Engineer: The target is GCN5-related N-acetyltransferase 9 from Arabidopsis thaliana: MVTRMATKVSLEGKRVVLVPYMAEHVPKYHQWMQDSALLEATGSEPLSLEQEYEMQLSWTQDPNKRTFIVLDKDFVKGDLAHGQPHVEAMTGDVNIYMNDVDDPKVAEVEIMIAEPRSRGKGLGKESVLIMMAYGVKNLEIHKFTAKIGESNTASLSLFRKLGFEESSYSGIFKEVTLEYPVTNLRREELLKLLDEVIRHTHSSNNPSDSLLSGEATA

The starting design is a 93-residue minibinder: MSEEEKEEAREEAIKMLKELVSYLRSDKISQEKAEEVVEKIEELLKEHENAEEILKMLENVKELIRTPGFVKNLELIAEVIETLLEVIKILEQ

This is the structural model for those sequences.
Amino acid sequence: MVTRMATKVSLEGKRVVLVPYMAEHVPKYHQWMQDSALLEATGSEPLSLEQEYEMQLSWTQDPNKRTFIVLDKDFVKGDLAHGQPHVEAMTGDVNIYMNDVDDPKVAEVEIMIAEPRSRGKGLGKESVLIMMAYGVKNLEIHKFTAKIGESNTASLSLFRKLGFEESSYSGIFKEVTLEYPVTNLRREELLKLLDEVIRHTHSSNNPSDSLLSGEATA
Amino acid sequence: MSEEEKEEAREEAIKMLKELVSYLRSDKISQEKAEEVVEKIEELLKEHENAEEILKMLENVKELIRTPGFVKNLELIAEVIETLLEVIKILEQ
């Protein structure tokens, strides 16, 4: 009888490494979520540290969410190949939510670069591109959306440069929704980008990890 | 409202319900904004043929949203989502 081993993947780009969201990341993530500007920008409310650990577990167990912690490669110390958390290099997160009521292959993408020392270095752009390529390859996403506050000119500029186009506006949330249909050309370009990304795979004997990792078996 | 206006209101309410579900599913919700969306949906649906049932369901949703700690309570959020999906089903019949 073959036991299926849980597999987690880290994705090493040119300037970022996207790593699985781990319990070791929670204290630093919690520190970010004490910053009122970040809370407002992400639509978040502060949690206790205990609640933040509970939320991390919930996010990693949810089959409709994919979360990577963004590492700034300039600050990574040591080996990327062993699934280490590299808390010293944490700078943000990138997320996919398969949250559409009608179409499970439409996903919202979200990026936060929380560390000031890592802003303005192109890390957000690279992280979003790698995450979208991951979504196309592993989740068969055929359209991405982004919901961005109307006054967040930096994020609006980033997503428009990536080729997202405005589809709607919410007066209640004061947010613009941008869309990115994954055409055949875009799929080819994203998959080519993913081929240049170095994948680091690691195993876990924890059965709950295998349920959350999405079975990166291919 | 004319029949055309009622149909436009129904379609807009469905769109807003689906969008609210998407925000709840991504944990990107404030209590204040969630309540504001529900109130606008109620206004759109006040003349709907099933308004009595729907508005009662939405009032129950608002009670859950108003519960202290709602945005941190995954069970309450799931219950709200389930109720909103049921309202969508009623509207799409």
């Amino acid at each position: 009888m073959v036991t299926r081993m849980a597999t987690k993947v880290s994705l090493e780009g040119k300037r970022v490494v996207l790593v699985p969201y781990m319990a070791e990341h929670v204290p630093k993530y919690h520190q970010w979520m004490q910053d009122s500007a970040l809370l407002e920008a992400t639509g978040s409310e502060p949690l206790s540290l205990e609640q933040e650990y509970e939320m991390q577990l919930s996010w990693t167990q949810d089959p409709n969410k994919r979360t990577f912690i963004v590492l700034d490669k300039d600050f990574v110390k040591g080996d990327l190949a062993h699934g280490q958390p590299h808390v010293e290099a944490m700078t943000g997160d990138v997320n996919i939510y398969m949250n559409d009521v009608d179409d499970p292959k439409v996903a919202e993408v979200e990026i936060m670069i929380a560390e000031p020392r890592s802003r303005g270095k192109g890390l957000g752009k690279e992280s979003v591109l790698i995450m979208m390529a991951y979504g196309v390859k592993n989740l068969e996403i055929h359209k991405f959306t982004a919901k961005i506050g109307e006054s967040n000119t930096a994020s609006l500029s980033l997503f428009r440069k990536l080729g997202f186009e405005e589809s709607s506006y919410s007066g209640i949330f004061k947010e613009v929704t941008l869309e990115y249909p994954v055409t055949n050309l875009r799929r080819e370009e994203l998959l080519k980008l993913l081929d240049e990304v170095i994948r680091h795979t690691h195993s876990s004997n924890n059965p709950s990890d295998s349920l959350l990792s999405g079975e990166a078996t291919a | 409202m004319s029949e055309e206006e009622k149909e436009e209101a129904r379609e807009e309410a469905i769109k807003m319900l689906k969008e609210l579900v998407s925000y709840l599913r991504s944990d990107k919700i404030s209590q204040e904004k969630a309540e504001e969306v529900v109130e606008k949906i109620e206004e759109l649906l006040k003349e709907h043929e099933n308004a009595e049932e729907i508005l009662k369901m939405l009032e129950n949703v608002k009670e859950l949203i108003r519960t202290p700690g709602f945005v941190k309570n995954l069970e309450l959020i799931a219950e709200v989502i389930e109720t909103l999906l049921e309202v969508i089903k009623i509207l799409e019949q």

How does it sit?

Analyst: Its first helix lies across target residues Y97, N99, V101 and D102, while the following loop and second helix meet the target's W59, K65, I172 and F173. All structures and outcomes here are computed predictions, untested by experiment. Each candidate is compared with the template, the best design so far.

Engineer: Take K to H at position 18 and E to I at position 36. K18 touches target V101 and salt-bridges to D102; E36 grazes target I172. True or false: predicted binding weakens.

Analyst: True, so the template stays. H18 keeps target V101 but loses D102, and I36 has no steady partner. Mostly neutral histidine is a poor substitute in a salt bridge, though neither replacement can be blamed alone.

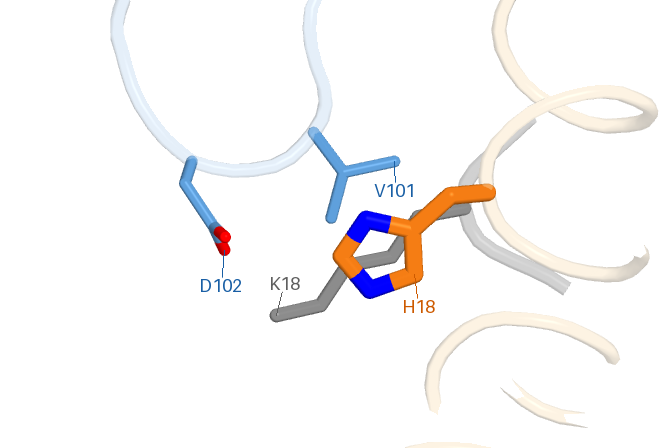
K to H at position 18 beside target V101 and D102, with the old side chain gray, the new one orange and target residues blue. In every panel, a dashed line is a polar contact in that particular model; some don't hold up in repeat predictions, and the text doesn't count them.

Engineer: What about M to I at position 16 with S to T at position 30? The old residues only brush target I172 and E45, respectively. Improvement or regression?

Analyst: A predicted improvement, and both enter the template. I16 rests against target I172 and T30 against E45. Binder K15 gains a hydrogen bond to the backbone of target Y169, and binder E19 engages target S170 and F173. The branched side chains may seat the binder more snugly.

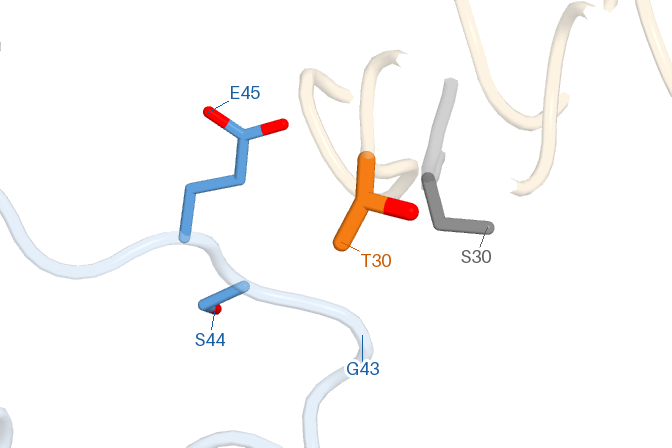
S to T at position 30, with target G43, S44 and E45.

Engineer: Consider K to N at position 15 and S to W at position 22. K15 bonds to target Y169's backbone, and S22 to target N99 and K147. In what direction, if any, does binding move?

Analyst: It is predicted to stay put, so neither is kept. N15 loses its contact, while W22 spreads over target Y97, N99, E108 and K147. The ring's added packing may offset lost polar contacts.

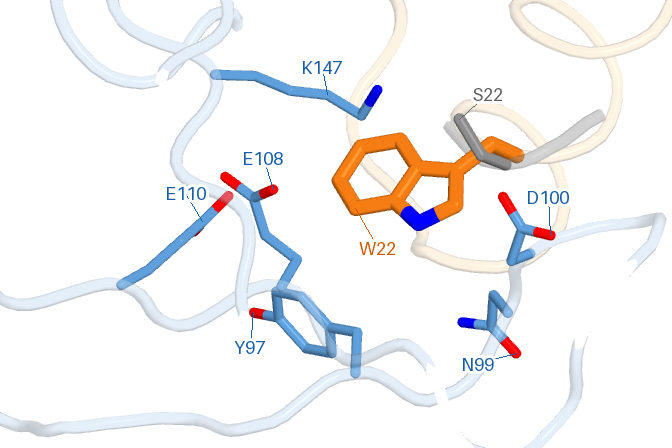
S to W at position 22, among target Y97, N99, E108 and K147.

Engineer: Would I regret ordering L to K at position 74? The leucine hardly reaches target S58.

Analyst: No, predicted binding improves slightly, and K74 is carried forward. It lies near target K65, a like charge, while binder E92 is no longer close to the similarly charged target D102. These contacts don't clearly explain the gain.

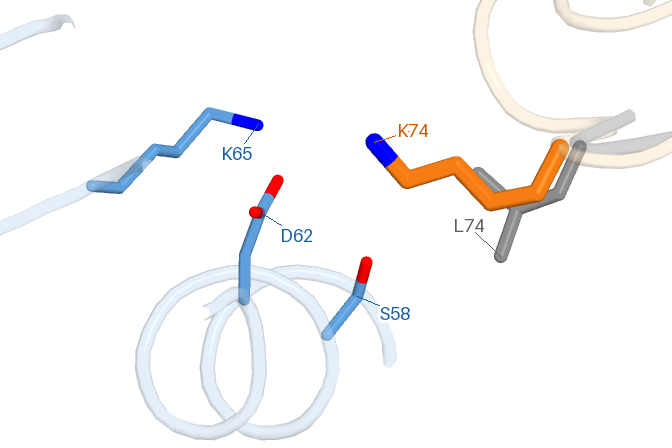
L to K at position 74, near target S58, D62 and K65.

Engineer: Now V to L at position 37 and L to F at position 85. V37 leans on target F173, and L85 on target V101. True or false: the candidate binds less well than the template.

Analyst: True, as modelled, and both are dropped. L37 reaches target I172 and F173, and F85 still meets V101, but binder K15, I16 and E19 lose contacts with target Y169, I172 and S170. Extra bulk may displace the first helix.

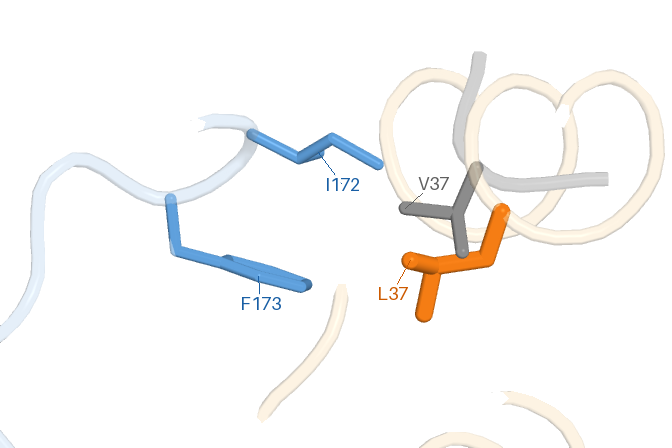
V to L at position 37, beside target I172 and F173.

Engineer: Is V to F at position 21 with I to N at position 29 an improvement or a regression? V21 touches target V101; I29 touches target F173 and shares a backbone hydrogen bond with G43.

Analyst: A predicted regression, so the template stands. F21 covers target N99, D100 and V101, but N29 has no stable contact, and binder Y23 loses target K147 and E175. A loosened loop or crowding by the ring could be responsible.

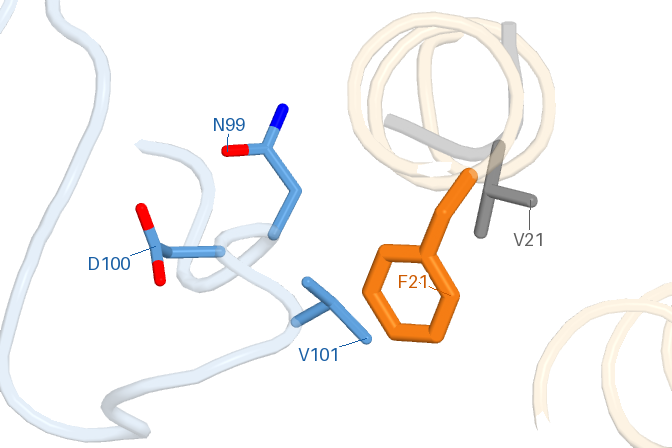
V to F at position 21, with target N99, D100 and V101.

Engineer: Take Y to K at position 23 and K to V at position 72. Y23 lies against target K147 and F173 and hydrogen-bonds to E175; K72 touches target Q51. Which way does binding go, if either?

Analyst: Upward in the predictions, making this the template. K23 retains target F173 and forms a salt bridge with E175. V72 meets target L47 as well as Q51, and binder D27 gains target M55. Charge pairing and nonpolar packing may both contribute.

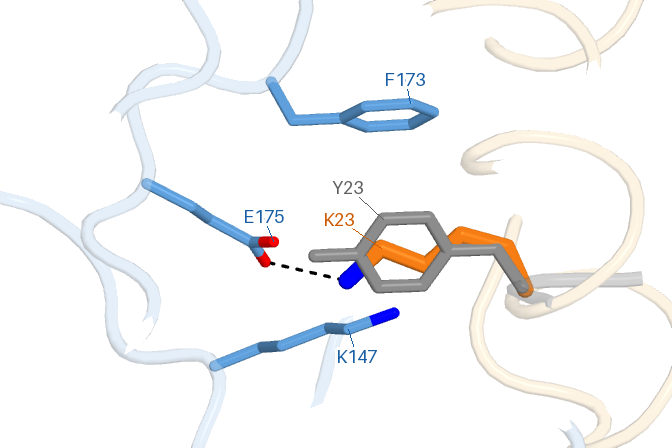
Y to K at position 23, with target K147, F173 and E175.

Engineer: Is E to G at position 36 something I'd regret? The glutamate just skims target I172.

Analyst: Not really; expected binding is unchanged, and the template keeps E36. Glycine makes no lasting contact, so this side chain probably adds little to the interface.

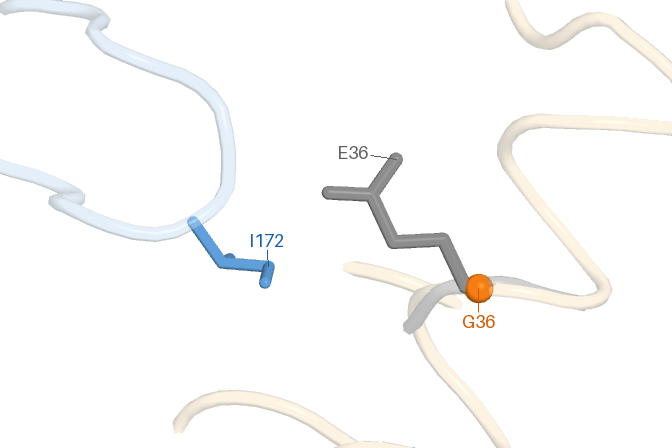
E to G at position 36, near target I172.

Engineer: Suppose we pair K to Y at position 23 with S to K at position 26. K23 engages target F173 and E175, and S26 touches target Y97. True or false: predicted binding falls.

Analyst: True, and neither is adopted. Y23 trades the salt bridge to target E175 for a hydrogen bond and regains K147. K26 keeps target Y97 and bridges to E108 and E110. Those new charge pairs may not repay the loss of K23, or the cost of taking charged groups out of water.

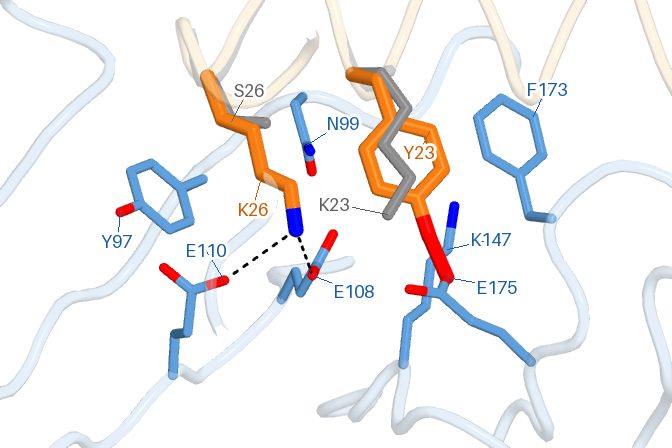
S to K at position 26 and K to Y at position 23, with target Y97, E108, E110, F173 and E175.

Engineer: And S to L at position 26 alone, where serine contacts target Y97? Improvement or regression?

Analyst: Neither; it is predicted to perform on par, and S26 stays. Leucine also touches target Y97, while binder K28 loses target Y97 and E110 but bonds to S44. The rearrangements may cancel out.

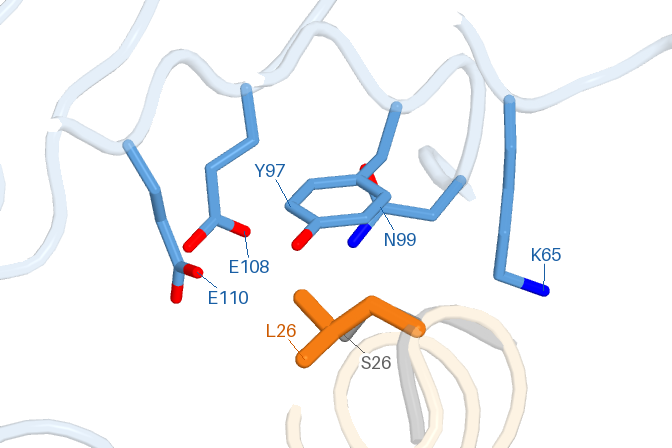
S to L at position 26, among target K65, Y97, N99, E108 and E110.

Engineer: Where does binding move with I to T at position 29 and K to F at position 40? I29 holds target G43 and F173, and K40 rests on target I172.

Analyst: Computed binding stays level, and the template is unchanged. T29 loses target F173 but preserves the backbone bond to G43, and F40 still meets target I172. Since the earlier N29 loses both contacts, the backbone bond may matter more, though each candidate carries a second replacement.

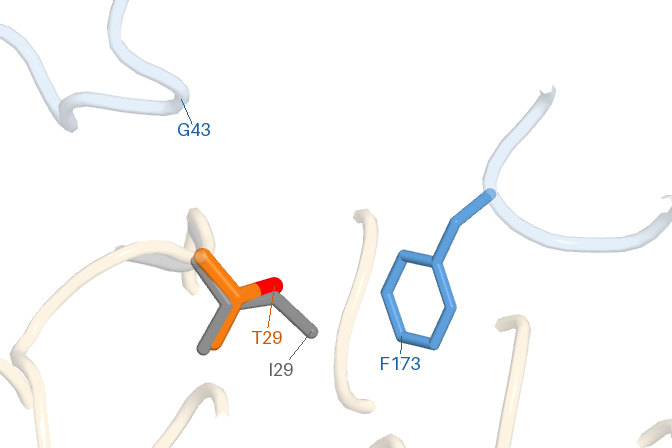
I to T at position 29, with target G43 and F173.

Engineer: Would I regret D to N at position 27 with V to K at position 72? D27 touches target M55, hydrogen-bonds to W59 and salt-bridges to K65. V72 contacts target L47 and Q51.

Analyst: Not really; predicted binding is similar, though neither is retained. N27 still touches target W59 and hydrogen-bonds to K65, while K72 keeps only Q51. This hints that K23 matters more than V72 in their joint gain, without isolating it.

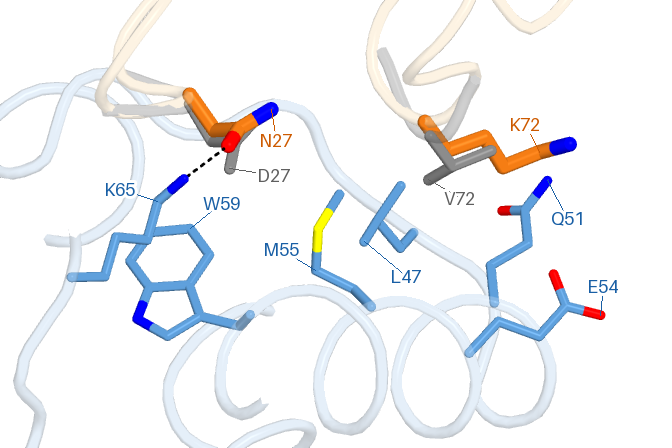
D to N at position 27 and V to K at position 72, with target L47, Q51, M55, W59 and K65.

Engineer: Consider Q to K at position 31, whose backbone bonds to target E45. True or false: binding suffers.

Analyst: False; it is expected to bind just as well, and Q31 remains. Lysine makes the same bond, presumably because a backbone contact asks little of the side chain.

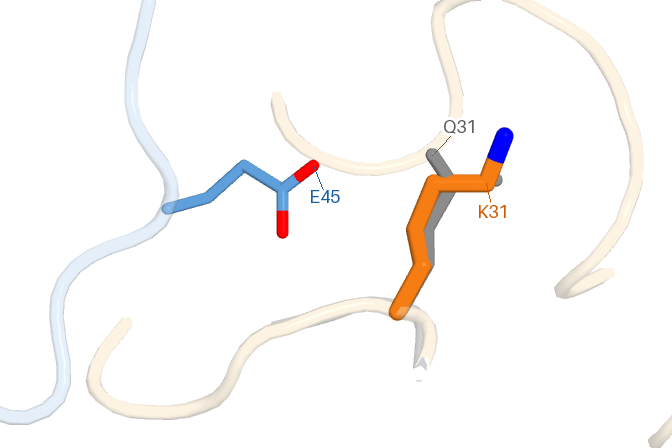
Q to K at position 31, beside target E45.

Engineer: How about R to S at position 25 and I to L at position 29? R25 bonds to the backbones of target N99 and D100, and through its own backbone to K65. I29 meets target G43 and F173. Improvement or regression?

Analyst: Neither, by prediction, so the template holds. S25 keeps the bond to target K65 and still touches N99, while L29 preserves both of isoleucine's contacts. Arginine's extra hydrogen bonds appear dispensable here.

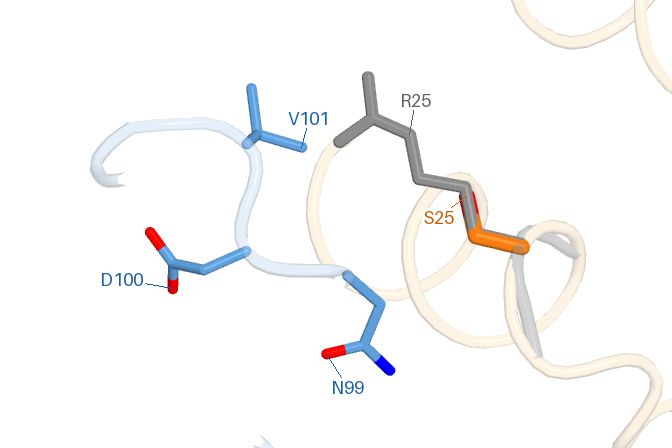
R to S at position 25, with target N99, D100 and V101.

Engineer: Take K to I at position 18 and S to E at position 26. K18 engages target V101 and D102, and S26 sits against target Y97. In what direction does binding shift, if any?

Analyst: Modelled binding stays about the same, and neither is kept. I18 loses the salt bridge and only grazes target V101. E26 touches target Y97 but approaches the like-charged E108. The contacts don't explain this tolerance, which cautions against blaming the H18 candidate's decline on that salt bridge alone.

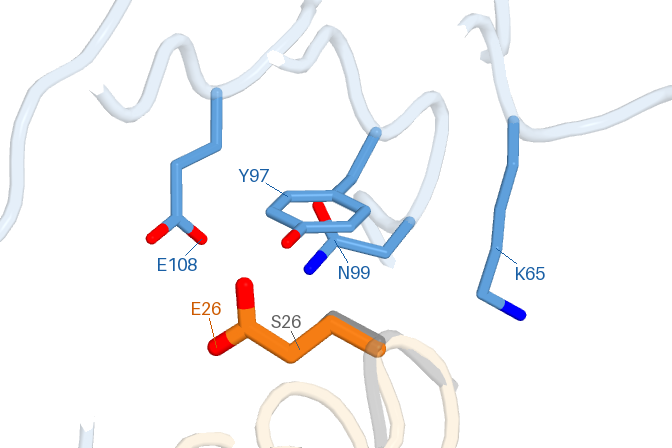
S to E at position 26, among target K65, Y97, N99 and E108.

Engineer: Which design ranks highest overall?

Analyst: The one carrying I16, K23, T30, V72 and K74. It is predicted to bind far better than the start, with a confidently modelled interface: MSEEEKEEAREEAIKILKELVSKLRSDKITQEKAEEVVEKIEELLKEHENAEEILKMLENVKELIRTPGFVVNKELIAEVIETLLEVIKILEQ

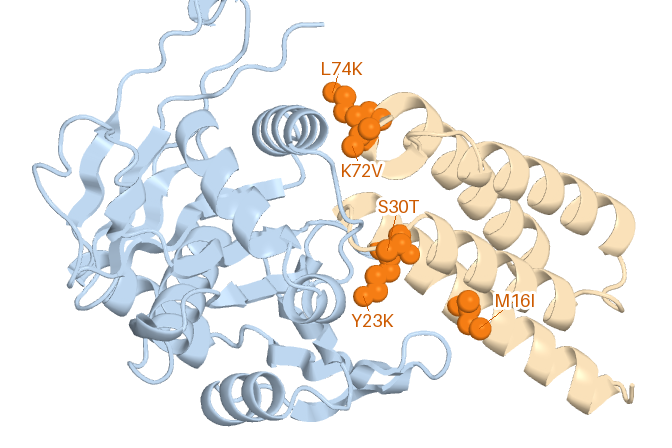
The whole final complex, with the target pale blue, the binder pale orange and side chains that differ from the start as orange spheres.

Engineer: So what does this target want from a binder?

Analyst: The predictions favor moderately sized nonpolar side chains at two patches: binder I16, I29 and V37 against target I172 and F173, and binder V21 and L85 against target V101. They also favor a positive residue at position 23 facing target E175, threonine at 30 beside target E45, and a loop whose backbone at 29 reaches target G43. Valine at 72 suits target L47 but seems less critical, and lysine at 74 helps slightly. Positions 25, 31, 36 and 40 tolerate the replacements tried.

The predictions argue against added bulk at 21, 37 and 85, asparagine at 29, histidine at 18 with isoleucine at 36, and tyrosine at 23 with lysine at 26. All those warnings come from paired replacements, so individual blame is uncertain. A new contact is best judged alongside whatever it displaces elsewhere in the interface.